User: The target is the sulfur relay protein TusC from Gallibacterium. The site spans helices, strands and loops, with hydrophobic side chains lying beside acidic ones. The binder is a nanobody, numbered sequentially rather than by an antibody scheme.

Target sequence: MKVAFIFTHPPYGSSKVREGLDALLAMSAYCDENEIAVFFWNDGILSLLKQQQADAVLQKDTVAMSKLLMLYEIEQCFVCEEDLKRYQCSKEALSLPVVVLDNENFFKRLQQAEKILTF

Starting nanobody: EVQLVESGGGLVQPGRSLTLSCAASGFTLRDKYTGWYRQAPGKQRELVAAIYGDLPADADSVKGRFTISRDNAKNSIYLQMNSLRPEDTALYYCAIRTYTPVGSLRLSSERYWGQGTQVTVSS

This is the structural model for those sequences.
Amino acid sequence: MKVAFIFTHPPYGSSKVREGLDALLAMSAYCDENEIAVFFWNDGILSLLKQQQADAVLQKDTVAMSKLLMLYEIEQCFVCEEDLKRYQCSKEALSLPVVVLDNENFFKRLQQAEKILTF
Amino acid sequence: EVQLVESGGGLVQPGRSLTLSCAASGFTLRDKYTGWYRQAPGKQRELVAAIYGDLPADADSVKGRFTISRDNAKNSIYLQMNSLRPEDTALYYCAIRTYTPVGSLRLSSERYWGQGTQVTVSS
């Protein structure tokens, strides 16, 4: 794993998710998809919740995140078990296949990256 | 054993529409990452549309002209191709990607491909 992207902010209230998507798209030109991993920590997990019809503005960056990762075939997506519990959801409620890790293993895996970009 | 059989390709005029079908056996498509790829002569295979769960996505190269869908009862995926252009001429493949945990820290993936169906857009 050469590059890890970690999303810590929700898809609303800031430009952080958009900045991360732009960086991920730019990095895909220099790395194969198997060299990139994406981590969702804390409120970052909100970008993976399945689409809700009642909140189209909030869902726009959620849909963009999922479509980008699907279309660029990013295979390694990680979430924290504690965040799933906090938001009272299972990994099946997420819009992408993910590896669920506890806090210790989540950061252990993250630290294996040569470069970490935080959003 | 996983098998994927594409159908529906053919010769069509520019601006027309075509529907491709992909029937899967030996594997349930319901909760899988599945997609349509194409390969034109002299080019690399490219993803044109994908679906996971209930979320479809199409590539920028087809710009909303192609729509992927899945019928779970028939264990099949479809590609509706509208407003076809000569540059859409290619061999079209369906594919499934599966994910298997390897230890506690990563996913391993495997892809299964069909044989492809030819689409030719020419006047």

Model: That nanobody is the first baseline, the running best against which each mutant is compared. All structures and binding outcomes here are computed, not measured.

User: Binder Tyr33 packs against target Met70 and hydrogen-bonds to its backbone. Binder Leu55 and Ala57 together cover target Ser66, Lys67, Met70 and Leu71, while binder Arg111 forms salt bridges with target Glu33, Glu73 and Glu75. Say whether Tyr33His/Leu55Ile/Ala57Asp/Arg111Ser raises binding.

Model: It doesn't; it lowers predicted binding sharply, leaving no reliable pose to read contacts from. Adding an acid and removing an arginine probably suits this acidic site poorly.

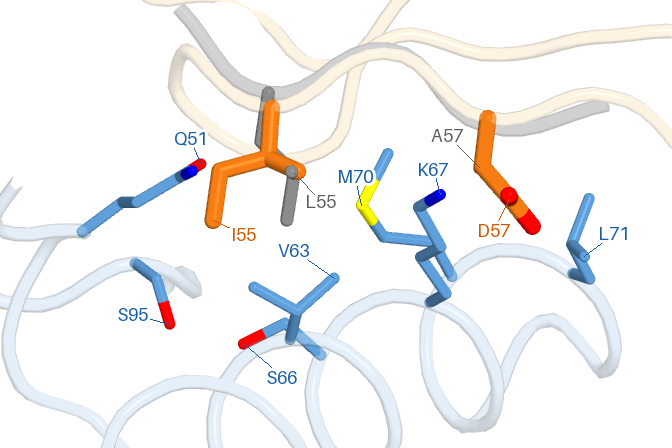
Leu55Ile/Ala57Asp overlaid on the baseline pose near target Lys67, Met70 and Leu71, with old side chains gray, new ones orange and target residues blue. The close-ups each come from a single predicted structure, whose polar contacts are dashed; the discussion ignores those that don't recur across predictions.

User: Would Tyr33Arg alone, replacing the CDR1 ring on target Met70, disrupt binding?

Model: Yes, predicted binding is weaker. The arginine's placement is uncertain, but a flexible, charged chain may cover methionine less well than a ring does.

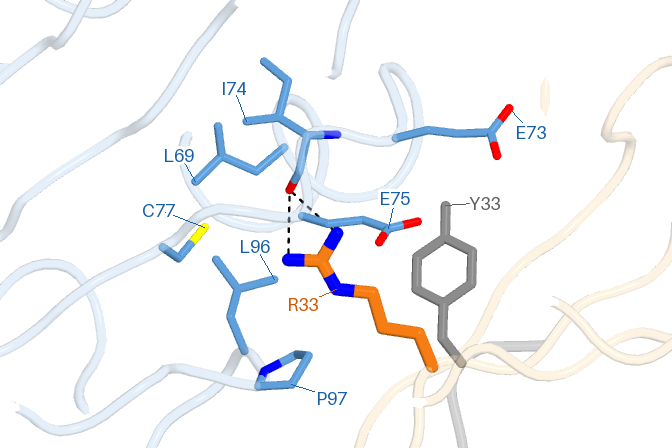
Tyr33Arg near target Glu73, Glu75 and Pro97.

User: Binder Tyr52 rests on target Met70 and Ser95 through Pro97, and binder Leu107 on target Val99. Binder Arg97 pairs with target Glu73 and Glu75, and binder Ser109 hydrogen-bonds to the latter. How's binding affected by Tyr52Val/Arg97Met/Leu107His/Ser109Lys?

Model: Very negatively in the prediction, with no dependable pose. Valine offers less surface than tyrosine, and methionine cannot form salt bridges; either could contribute.

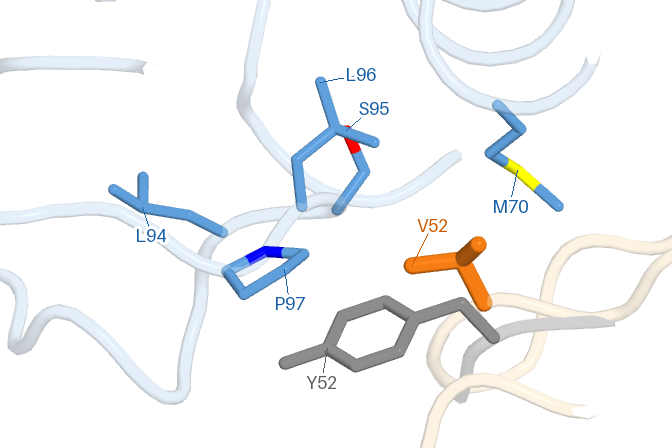
Tyr52Val overlaid on the baseline pose near target Met70, Ser95, Leu96 and Pro97.

User: Binder Asp58 grazes target Leu71, and binder Tyr99 lies against target Glu75 and Pro97. Is Asp58Met/Arg97Leu/Tyr99Lys/Ser109Asn, which also replaces two other partners of that glutamate, favourable?

Model: No, it is predicted to be strongly unfavourable. The new contacts are unresolved, though the lysine apparently cannot make up for removing both an arginine and a ring.

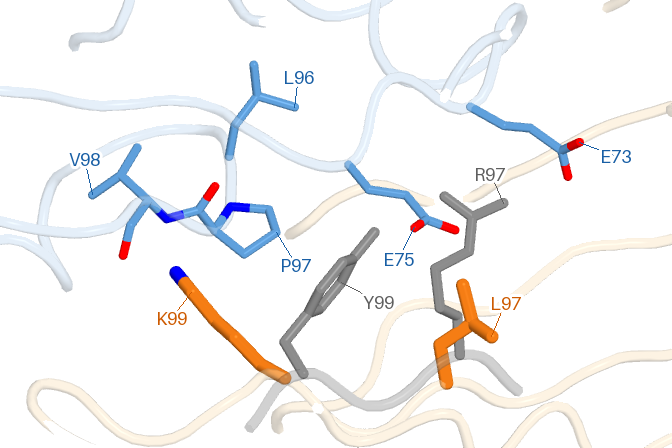
Arg97Leu/Tyr99Lys overlaid on the baseline pose near target Glu73, Glu75 and Pro97.

User: Binder Leu105 touches target Leu101 and Asn105, next to binder Leu107 on target Val99. Should I expect Tyr33Asp/Asp58Gly/Leu105Phe/Leu107Phe to leave binding intact, or change it?

Model: Expect a large change for the worse. No clear pose emerges; losing the ring on target Met70 may hurt, as might crowding the target strand with phenylalanines.

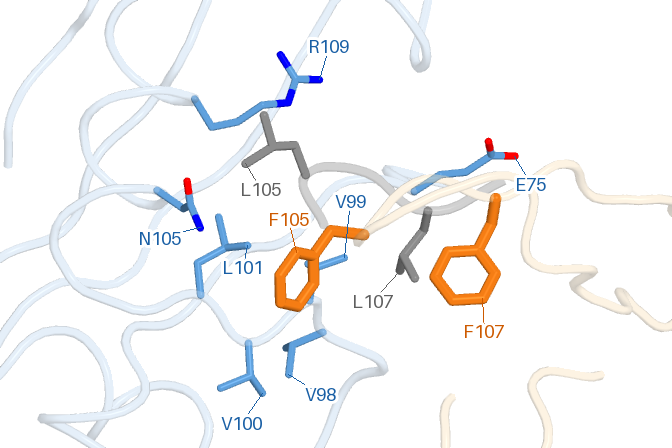
Leu105Phe/Leu107Phe overlaid on the baseline pose near target Val99, Leu101 and Asn105.

User: Tyr52His/Arg97Ser/Leu105Phe/Arg111Thr alters two packing residues and both arginines facing the target's glutamates. Say whether it raises binding.

Model: It doesn't; modelled binding falls steeply, and the pose is uncertain. Short, neutral side chains cannot replace the salt bridges, a plausible cause that this mutant doesn't isolate.

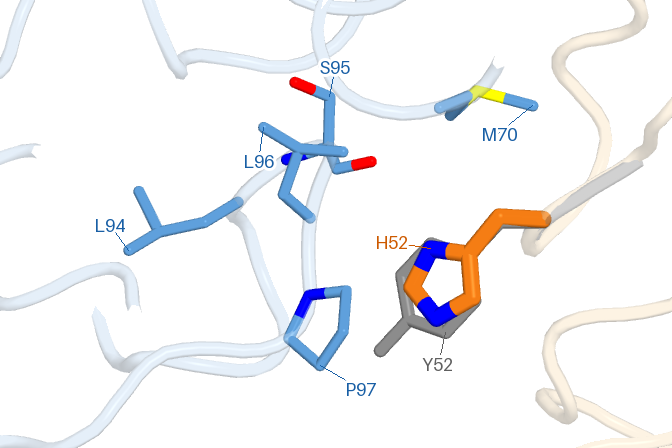
Tyr52His overlaid on the baseline pose near target Met70, Ser95 and Pro97.

User: Binder Arg106 only brushes target Gln76, Phe78, Val99 and Arg109. Would Tyr33Arg/Asp58Tyr/Leu105Gln/Arg106Leu, which also replaces residues on target Met70, Leu71 and Leu101, disrupt binding?

Model: Yes, predicted binding drops, without a trustworthy pose. Tyr33Arg hurts by itself, so the other changes need not be to blame.

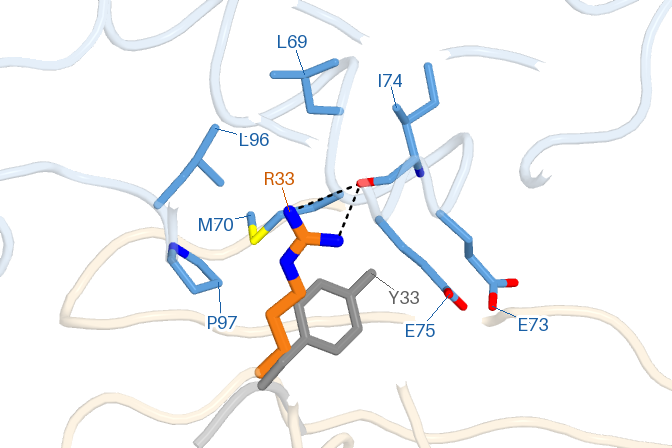
Tyr33Arg near target Met70, Glu73 and Glu75.

User: How's binding affected by Tyr52Arg/Arg97Lys/Tyr99Phe/Arg111Asn, which swaps two tyrosines on target Pro97 and both salt-bridging arginines?

Model: Negatively, as modelled. The contacts are unclear, but keeping a charge at binder position 97 and a ring at 99 seems insufficient alongside the other changes.

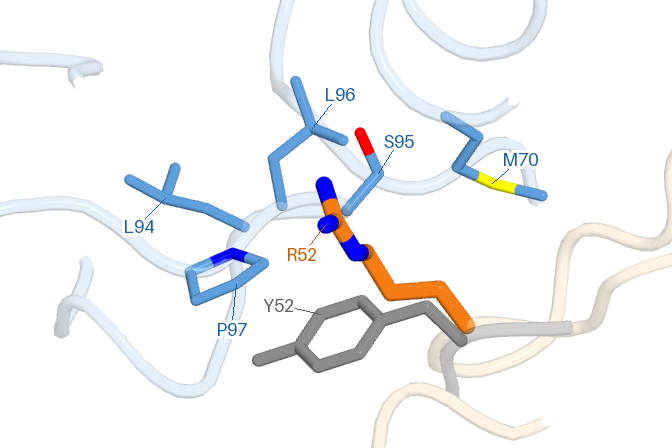
Tyr52Arg near target Met70, Ser95 and Pro97.

User: Binder Ser104 lightly touches target Val99, Leu101 and Asn105. Could you say whether Tyr33Arg/Asp58Tyr/Arg97Lys/Ser104Gly, which also alters contacts from target Met70 to Glu75, is favourable?

Model: No, it is unfavourable for predicted binding, and no firm pose results. Tyr33Arg could again account for the loss.

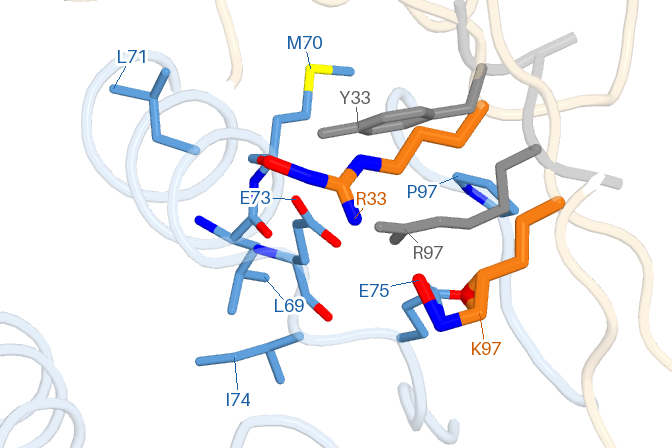
Tyr33Arg/Arg97Lys near target Met70, Glu73 and Glu75.

User: Should I expect Arg97Pro alone, removing a partner of target Glu73 and Glu75, to leave binding intact?

Model: Expect it to change for the worse. The pose is unsettled; proline removes the charge and may also distort the base of CDR3.

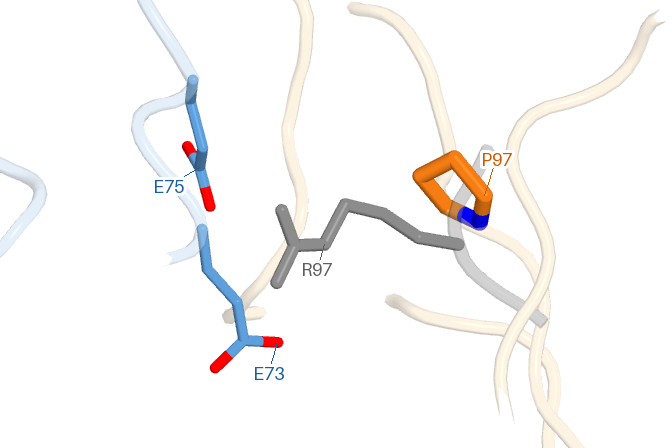
Arg97Pro near target Glu73 and Glu75.

User: Binder Leu55 sits against target Ser66, Lys67 and Met70. Say whether Leu55His raises binding.

Model: It doesn't; it lowers computed binding. Histidine cannot be placed reliably, but its polar ring probably matches the methionine and the lysine's carbon chain less well than leucine does.

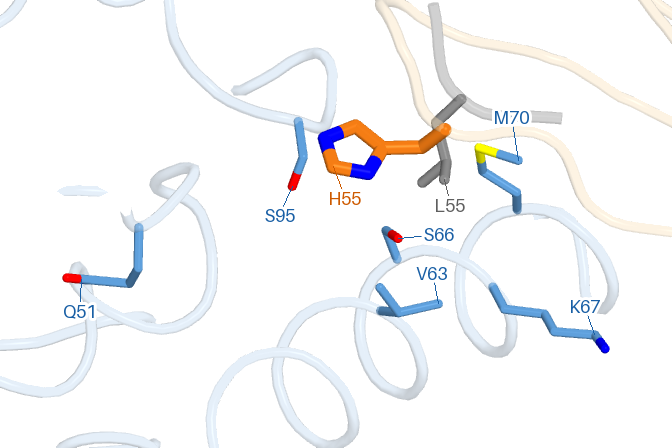
Leu55His near target Ser66, Lys67 and Met70.

User: Would Ser109Lys, replacing the serine hydrogen-bonded to target Glu75, disrupt binding?

Model: Yes, predicted binding suffers. A salt bridge looks plausible on paper, yet no dependable pose supports one. Opposite charge alone seems not to be enough here.

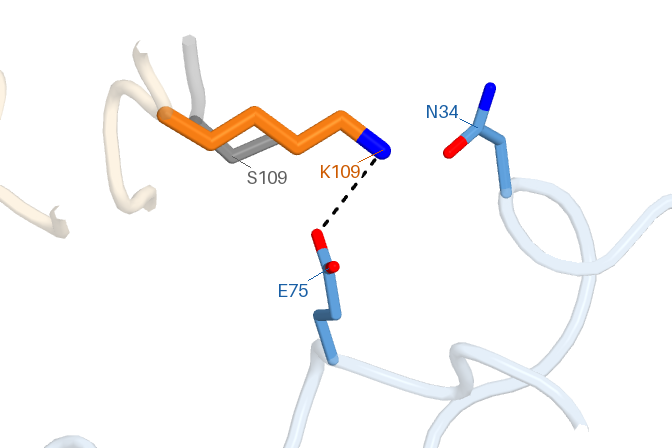
Ser109Lys near target Asn34 and Glu75.

User: How's binding affected by Tyr33His alone, at the contact with target Met70?

Model: Negatively, according to the prediction, with the contacts left uncertain. Since arginine also hurts here, tyrosine's larger, more hydrophobic ring may be what matters.

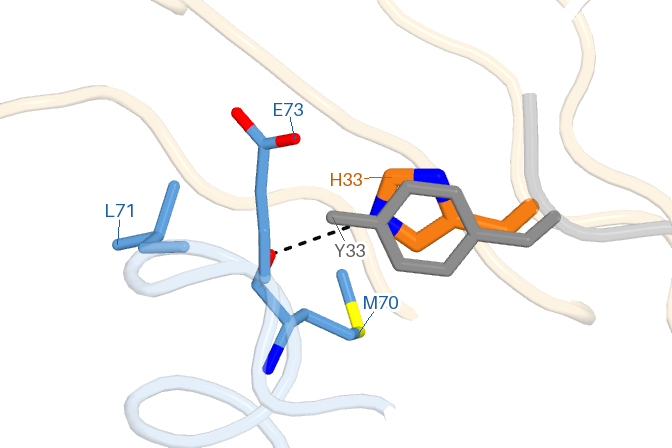
Tyr33His near target Met70, Leu71 and Glu73.

User: Binder Ile51 scarcely reaches target Met70, and binder Ala57 fits against target Lys67 and Leu71. Is Ile51Trp/Ala57Ile/Tyr99Arg/Leu105His, which also alters packing on target Pro97 and Leu101, favourable?

Model: No, it is modelled as highly unfavourable, with no clear pose. Extra bulk in CDR2 may crowd the target helix, though the CDR3 changes could matter as much.

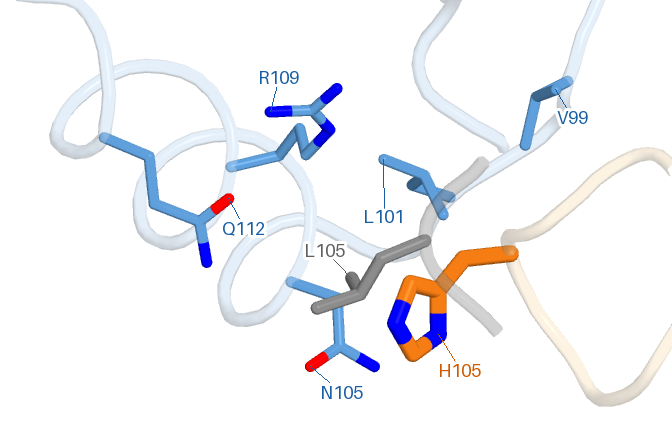
Leu105His overlaid on the baseline pose near target Leu101, Asn105 and Arg109.

User: Should I expect Ser109Trp, removing the hydroxyl that bonds to target Glu75, to leave binding intact, or change it?

Model: Expect a large change for the better; this mutant becomes the baseline. Binder Trp109 hydrogen-bonds to the backbone of target Glu75 and packs against that residue and target Pro97. The indole probably helps by combining a hydrogen-bond donor with a broad, flat surface, which neither serine nor lysine offers.

Other contacts shift too. Binder Leu107 gains a backbone hydrogen bond to target Gln76 and contact with target Val98. Binder Tyr33 reaches target Pro97 but loses its hydrogen bond to target Met70, and binder Leu105 leaves target Leu101.

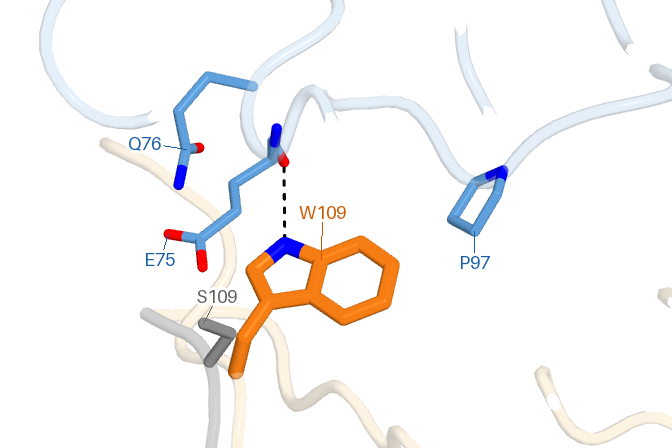
Ser109Trp near target Glu75, Gln76 and Pro97.

User: On this baseline, binder Pro56 skims target Lys67, binder Asp58 and Arg106 remain peripheral, and binder Arg97 still bridges target Glu73 and Glu75. Say whether Pro56Glu/Asp58Phe/Arg97Ser/Arg106Leu raises binding.

Model: It doesn't; predicted binding is much lower and the pose unreliable. Removing two arginines while adding an acid likely spoils the charge match with the target.

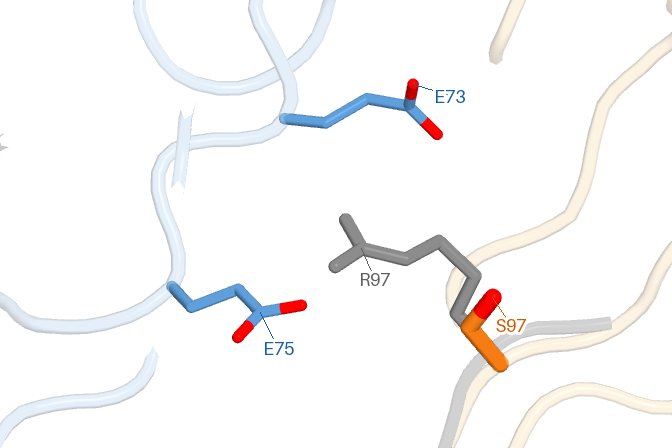
Arg97Ser overlaid on the baseline pose near target Glu73 and Glu75.

User: Binder Thr34 has no consistent target contact, binder Pro56 and Asp58 graze the target helix, and the backbone of binder Leu105 now hydrogen-bonds to target Arg109. Would Thr34Val/Pro56Ile/Asp58Tyr/Leu105Gln disrupt binding?

Model: No, it enhances predicted binding, and all four changes join the baseline. In the binder, Val34 still lacks a steady contact, Ile56 and Tyr58 touch the target only lightly, and Gln105 keeps the backbone bond. Binder Leu107 loses its contact with target Val98. These contacts don't explain the gain, and no single change can take the credit.

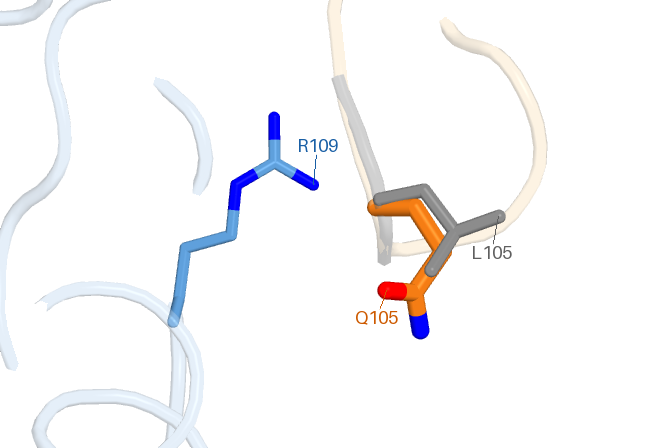
Leu105Gln near target Arg109.

User: Which design is best overall?

Model: The one carrying Thr34Val/Pro56Ile/Asp58Tyr/Leu105Gln/Ser109Trp. It is predicted to bind far better than the start, with a confidently modelled interface.

Final sequence: EVQLVESGGGLVQPGRSLTLSCAASGFTLRDKYVGWYRQAPGKQRELVAAIYGDLIAYADSVKGRFTISRDNAKNSIYLQMNSLRPEDTALYYCAIRTYTPVGSQRLSWERYWGQGTQVTVSS

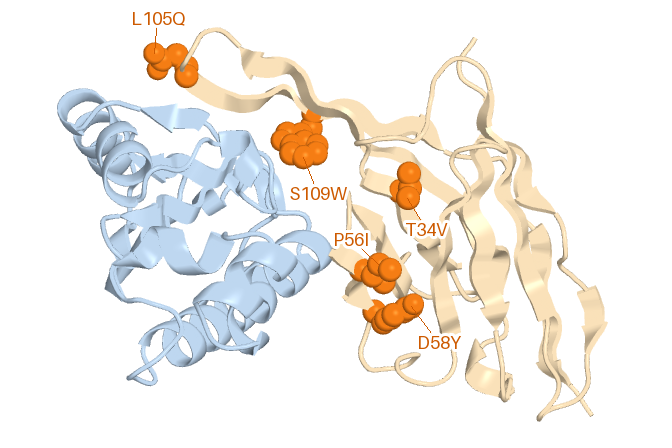
The final complex, with the target pale blue, the binder pale orange and side chains that differ from the start as orange spheres.

User: What does this target want from a binder?

Model: The predictions favour aromatic side chains around target Pro97, supplied by binder Tyr33, Tyr52, Tyr99 and Trp109. The tryptophan, which also bonds to the target backbone, gives the only gain traceable to one change. Along the target helix bearing Lys67, Met70 and Leu71, they favour nonpolar cover from binder Tyr33, Leu47, Ala50, Leu55 and Ala57.

Target Glu73 and Glu75 are met by salt bridges from binder Arg111 and Arg97 respectively, with binder Tyr37 hydrogen-bonding to the former. Binder positions 105 and 107 bond through their backbones to target Arg109 and Gln76, and binder Leu107 also covers target Pro97 and Val99.

In the binder, the single changes argue against arginine or histidine at 33, histidine at 55, proline at 97 and lysine at 109. The combined changes suggest, less directly, avoiding added acids and the loss of either salt-bridging arginine.